Tuning a nanobody against Cmr5

The starting design was a nanobody set against a helical face of Cmr5, a bacterial protein of the type III-B CRISPR system.

Target sequence: MNTTAQKSSTSHPRPTLEQLRAQDAWRRAEVVKNESGQKYDKYVDAAKALPALIMNSGLMQVLAFCQEKGQKESGWHYGRVAADLRDWLQQRFPQRFPSAEFEPFMNQLMQASPQDFQAITAEAFAWLRWLRQMASARQGRD

Starting binder: QVQLVESGGGLVQAGGSLRLSCAASGSISSAIAMGWYRQAPGKQRELVAAILGDGIIFYADSVKGRFTLSRDNAKNTVYLQMNSLKPEDTAVYYCNVLTDTDYWGQGTQVTVSS

Predicted complex (target, then binder):
Amino acid sequence: MNTTAQKSSTSHPRPTLEQLRAQDAWRRAEVVKNESGQKYDKYVDAAKALPALIMNSGLMQVLAFCQEKGQKESGWHYGRVAADLRDWLQQRFPQRFPSAEFEPFMNQLMQASPQDFQAITAEAFAWLRWLRQMASARQGRD
Amino acid sequence: QVQLVESGGGLVQAGGSLRLSCAASGSISSAIAMGWYRQAPGKQRELVAAILGDGIIFYADSVKGRFTLSRDNAKNTVYLQMNSLKPEDTAVYYCNVLTDTDYWGQGTQVTVSS
């Protein structure tokens, strides 16, 4: 009769959303560090700057800014952080975002309800908090 | 360890111009961004313009084409040239330096009368 112990049965635990955010941020920062060489510090600086920009000017304006500046090598890091953010948001909201490419992604954001837009923005903040930390932790590693 | 002093606010008629200055004391070599925020009564503080560590400048859409942010590295000073001012630009303007810690100035009032 002790079946109750519904052990939660987790013979195979699932990662929490915080763990998924952290794992994704760690992996993307690793890829960027391996690809960008000495430019990696600029990616870290962009990851540190984006949350404040988004909080104060909104997600769409910041994604557009990053796309514009990322068209040139001098702003590459803004383009890359924004692309990684769109990729993560697409994984988190796959029904909303069938593509992480800039134009179709922005078209879906423009159509989002206020409630959906707020949820997407909150997810962007949650992931960027991990990216800022994980990207910084890789500075100086070799 | 960074202190920020703003100046240049005041009262101006619509269509006029003002130039704000923010001088930083202390080292800002590690700053991620430096720039200006504003807060009007009853509203949330909003970013106006920021110069990022690589020299790239972000402007809020509401001020693009009217405001120009610039920096004098020798003086550790940023300037906000505000042209074509409108009554909706009325706010307290705060200088900010973003490092691992945010540093804020005390604010300077800008009032644009019609």

Residues are numbered sequentially along each chain, without an antibody numbering scheme. Nothing was measured experimentally: all structures and binding effects were computational predictions.

The binder's CDR2 loop made most of the contacts, with L52, I56 and F58 gathered around target F65, and D54 reaching target H77 and Y78. In CDR1, I32 lay against target K48 and A49. From the framework, Y37 and L47 met target N56, and D61 met target Q61. This design was the first running best.

The first trial was I56→L, at a CDR2 residue touching target F65, K69 and Y78. The way I see it, the mutation was a large predicted loss for binding. No reliable placement on the target emerged, so contacts could not explain why merely moving a branch in the side chain cost so much.

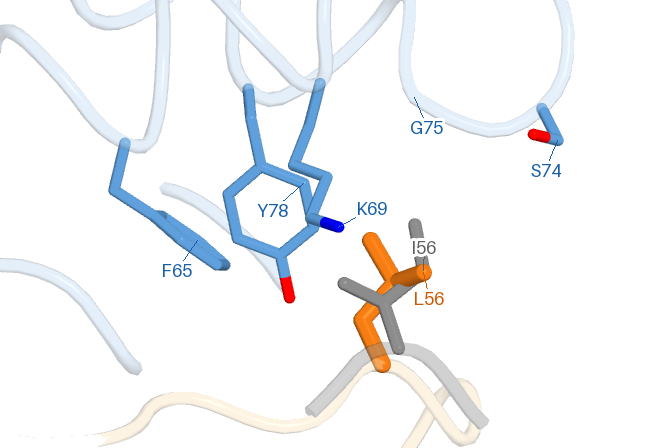
I56→L near target F65, K69 and Y78, with the old side chain gray, the new one orange and target residues blue. Only one of the repeated predictions is pictured each time, with dashes for its possible hydrogen bonds; the text counts only contacts that most of the models share.

Next came D54→Q, replacing the aspartate that hydrogen-bonded to target H77 and Y78 and leaned on the latter. With this mutation, predicted binding weakened sharply. The binder's position became uncertain, perhaps because longer, neutral glutamine could not reproduce those bonds.

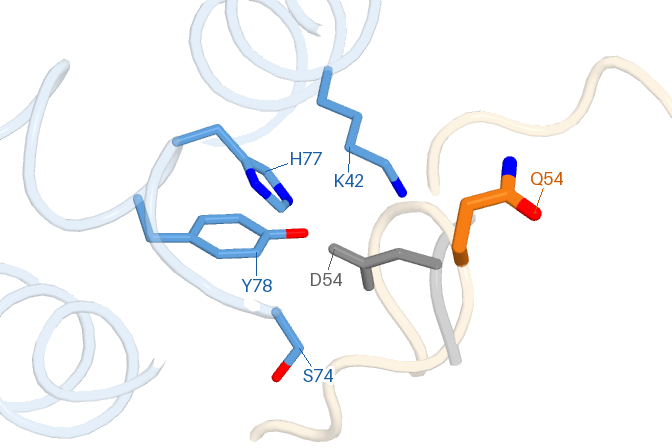
D54→Q laid onto the earlier pose, near target H77 and Y78.

D54→T + F58→W altered the same aspartate and the CDR2 ring that contacted target L53, S57, V62 and F65. The computed affinity trailed that of the running best by far. No dependable pose was found; lost hydrogen bonds or tryptophan's bulk could have been responsible.

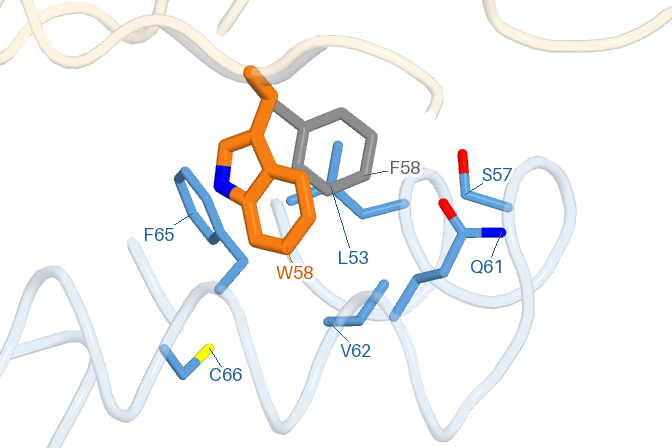
F58→W laid onto the earlier pose, near target L53, S57, V62 and F65.

The change in trial 4 was D54→V + I56→L, at two residues that both touched target Y78. The binder's modelled hold became much looser. Again the complex was poorly defined, and valine, which cannot hydrogen-bond through its side chain, offered no rescue for the leucine.

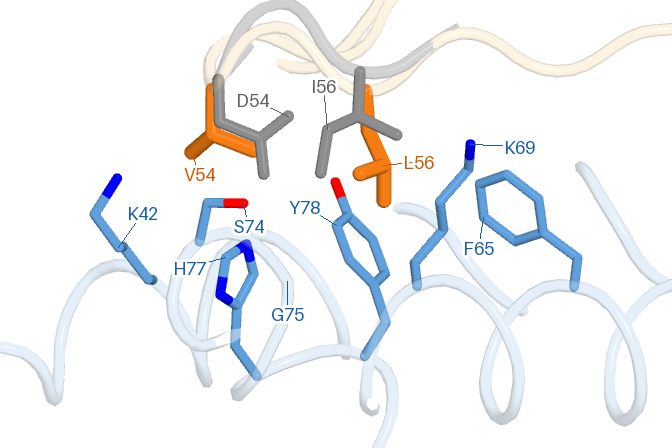
D54→V + I56→L laid onto the earlier pose, near target F65, K69, H77 and Y78.

L52→Y was made where CDR2 rested against target F65 and Y78. The predicted outcome for binding was a steep decline. The binder found no convincing position, possibly because a rigid ring did not fit beside the target's two aromatics. The starting design remained the running best.

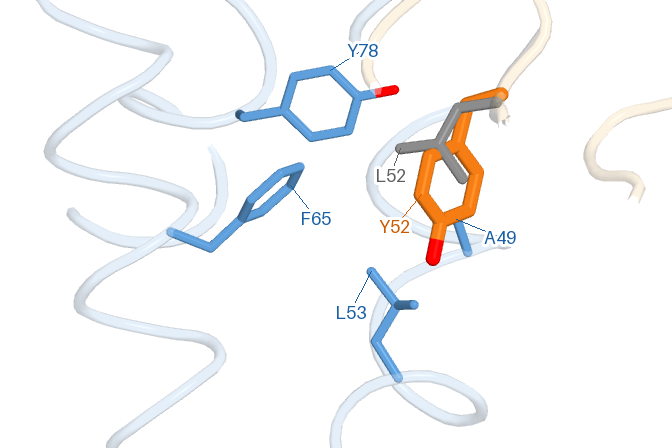
L52→Y laid onto the earlier pose, near target F65 and Y78.

Trial 6 was G53→R, at a CDR2 glycine with no lasting target contact. Predicted binding improved, and the variant became the running best. Arginine lay along target D45 and formed a salt bridge with it, probably adding an attraction without displacing any existing side chain.

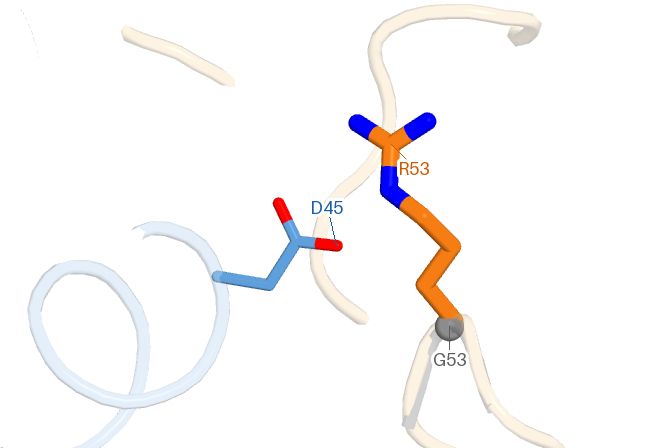
G53→R beside target D45.

L98→W enlarged a CDR3 residue that only grazed target K48, A49 and A52. I read the prediction as a loss for binding, and the mutation was dropped. Tryptophan settled against A52 alone, suggesting that this patch had little to offer a large ring.

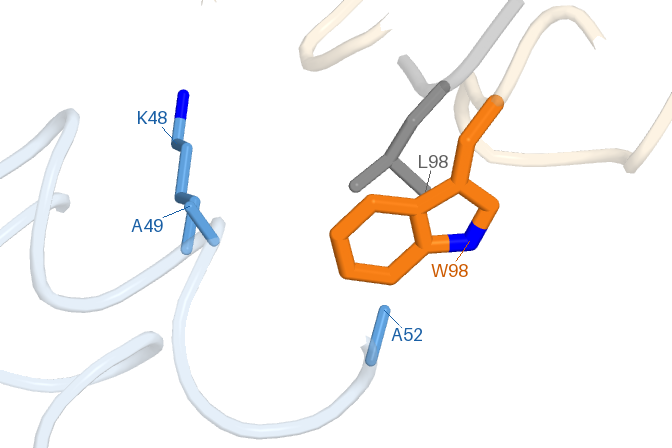
L98→W near target K48, A49 and A52.

I32→L changed the CDR1 residue that by then touched target D45, K48 and A49. With it, computed binding improved, giving a new running best. Leucine kept D45 and K48 but left A49, while binder L98 came against target A52. Its shape may have let the neighbouring loop seat better.

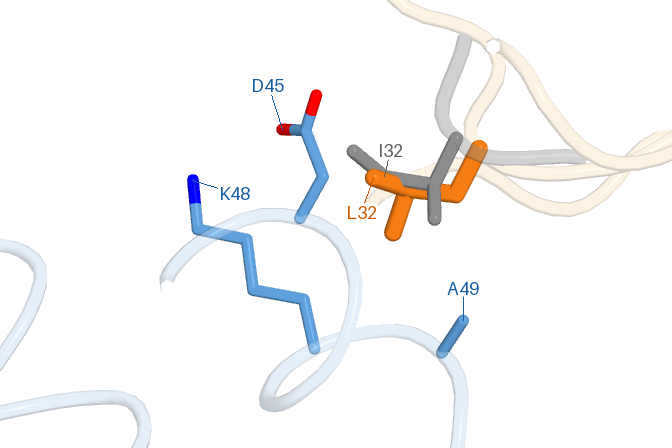
I32→L near target D45, K48 and A49.

L32→I + R53→S replaced the leucine on target D45 and K48 and the arginine paired with D45. The expected affinity fell short of the running best, so neither was kept. Isoleucine touched K48 and A49, serine offered D45 a hydrogen bond in place of the salt bridge, and binder L98 left target A52. Either mutation could have contributed.

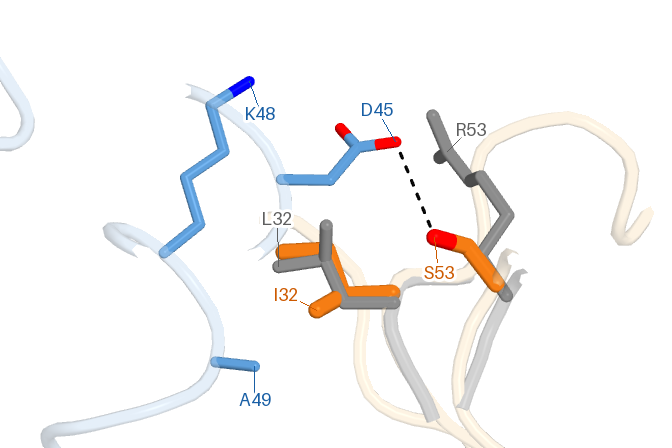
L32→I + R53→S near target D45, K48 and A49.

Trial 10 made two CDR2 changes, I57→V + F58→M. The isoleucine had only brushed target F65 and K69, while the phenylalanine lay against target L53, S57 and F65. The modelled hold became tighter, and both were carried forward. Valine stayed peripheral, and methionine met target Q61, V62 and F65. Binder L32 and L98 reached target A49, and binder D102 hydrogen-bonded to target N56 as binder L47 left it, suggesting that the whole interface had resettled.

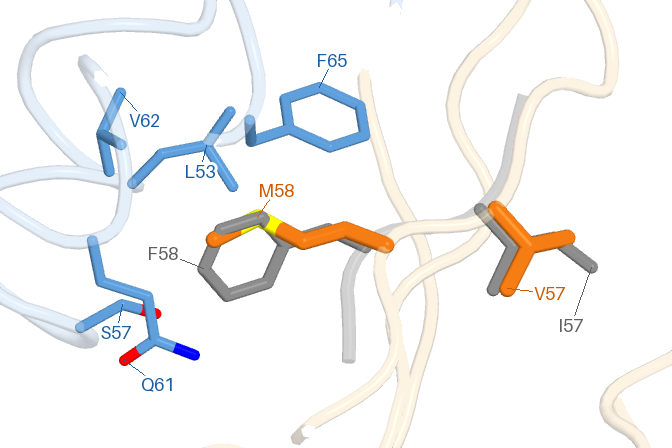
I57→V + F58→M near target L53, S57, Q61, V62 and F65.

L52→M + I56→E altered two residues touching target F65 and Y78, the second also touching K69. The predicted outcome was an improvement, and this became the running best. Methionine kept both aromatics and added target L53; glutamate stayed against Y78 and formed a salt bridge with K69. Binder Y37 gained a hydrogen bond to target S57, while binder M58 left target Q61. Flexible packing and charge pairing were both plausible causes, but neither mutation was tested alone.

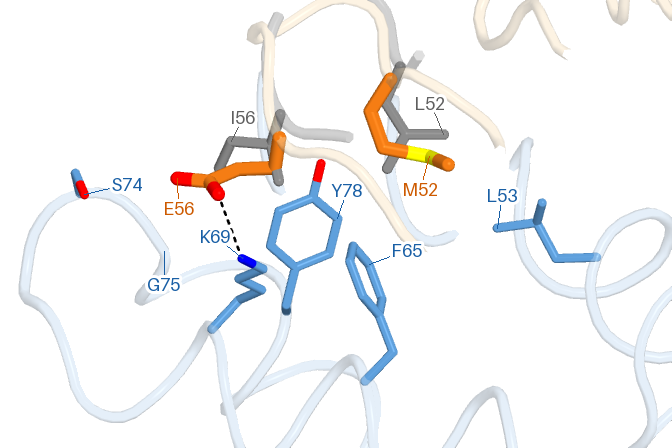
L52→M + I56→E near target L53, F65, K69 and Y78.

L32→R + E56→Y replaced the leucine on target D45, K48 and A49 and the glutamate on target K69 and Y78. Computed binding deteriorated greatly, and the pair was discarded. Tyrosine touched target F65, K69, S74, G75 and Y78 and hydrogen-bonded to S74, but could not form the salt bridge. The new arginine sat near positively charged target K48, and binder R53 lost target D45. The broader contact apparently could not offset repulsion and lost charge pairs.

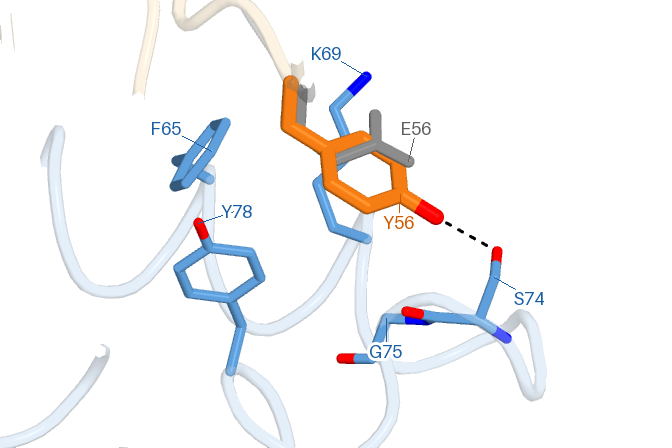
E56→Y near target F65, K69, S74, G75 and Y78.

Trial 13 tried L32→I alone, at the leucine touching target D45, K48 and A49. To my eye, the prediction was a major loss for binding, and leucine stayed. Isoleucine left A49, and binder Y37, D102 and W104 lost their contacts with target N56 or S57. New contacts, including a salt bridge from binder D100 to target K48 and a backbone bond from binder L47 to target N56, did not compensate. Branching here seemed to influence how the entire binder sat.

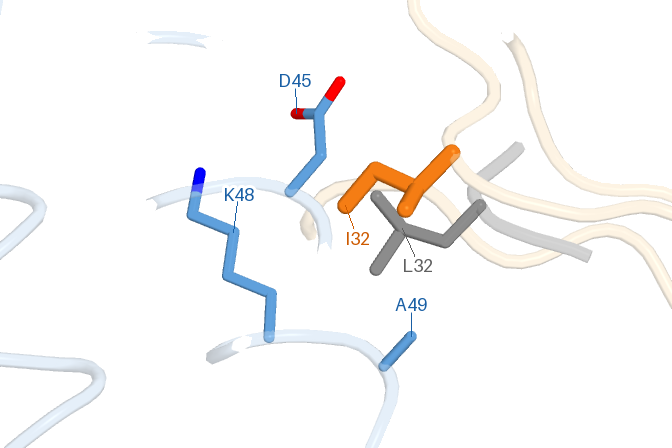
L32→I near target D45, K48 and A49.

R53→H replaced the arginine salt-bridged to target D45. With histidine, predicted binding weakened, so arginine was retained. Shorter and mostly neutral, histidine made no steady contact, supporting the inference that this position needed reach and positive charge.

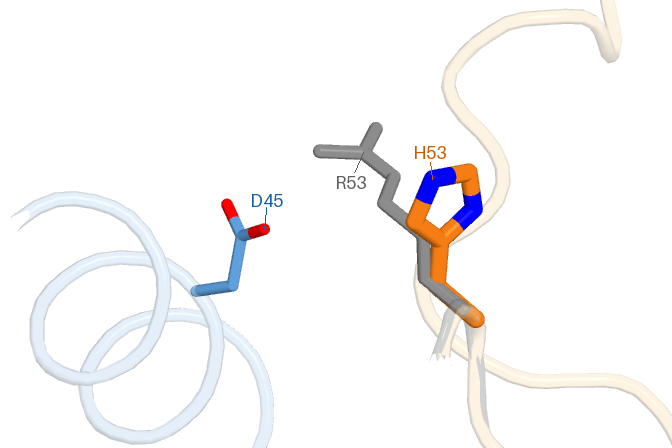
R53→H near target D45.

M58→F put a ring back where methionine touched target V62 and F65. The computed affinity trailed that of the running best, and methionine stayed. Phenylalanine added target L53, S57 and Q61, but binder L32 lost target A49, binder Y37 its bond to target S57, and binder M52 its contact with target F65. The ring probably gained contacts at its neighbours' expense.

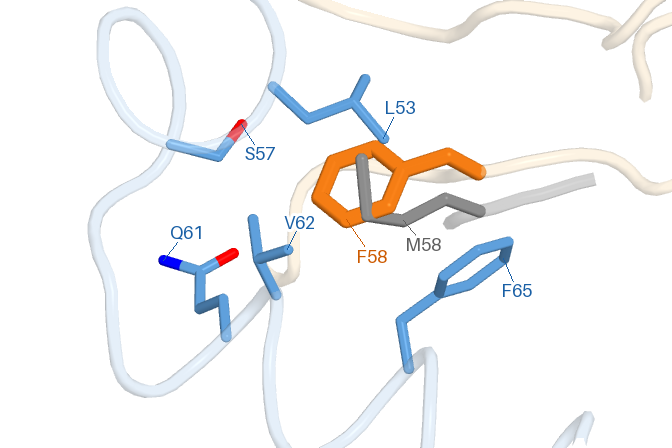
M58→F near target L53, S57, Q61, V62 and F65.

The change in trial 16 was D54→V, removing the hydrogen-bond partner of target H77 and Y78. The predicted hold became far looser. No trustworthy pose remained, consistent with the aspartate acting as a polar anchor.

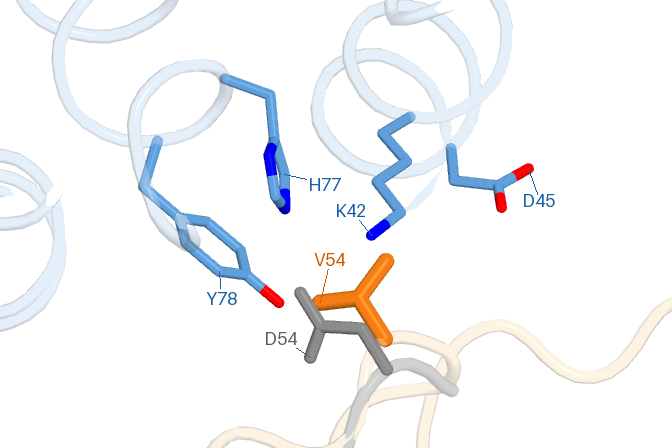
D54→V laid onto the earlier pose, near target H77 and Y78.

The overall best was the design from trial 11, carrying I32→L + L52→M + G53→R + I56→E + I57→V + F58→M. It was predicted to bind far better than the start, with a confidently modelled interface.

Final binder: QVQLVESGGGLVQAGGSLRLSCAASGSISSALAMGWYRQAPGKQRELVAAIMRDGEVMYADSVKGRFTLSRDNAKNTVYLQMNSLKPEDTAVYYCNVLTDTDYWGQGTQVTVSS

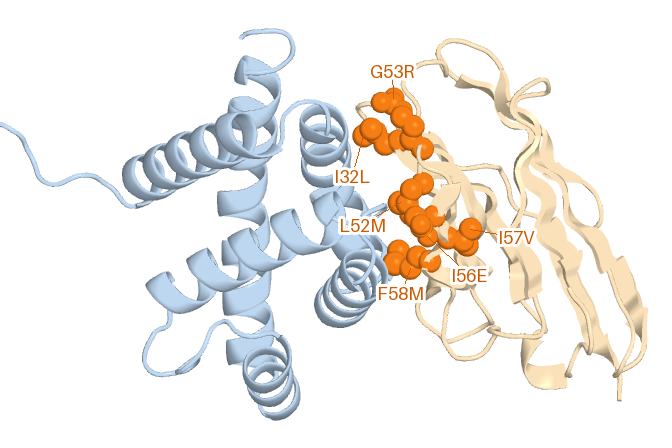
The whole final complex, with the target pale blue, the binder pale orange and side chains differing from the start as orange spheres.

The predictions favored flexible hydrophobic side chains bordered by matched polar groups. Binder M52 and M58 covered target L53, V62, F65 and Y78, while binder R53 and E56 paired with target D45 and K69, although M52 and E56 were supported only jointly. Binder D54 held target H77 and Y78, and every variant replacing it fared much worse. Leucines at binder positions 32 and 98 suited the patch around target K48, A49 and A52, and binder Y37, D102 and W104 engaged target N56 and S57. The predictions argued against aromatic rings at binder positions 52, 58 and 98, isoleucine at 32, leucine at 56, losing the positive charge at 53 and, less certainly, placing one beside target K48.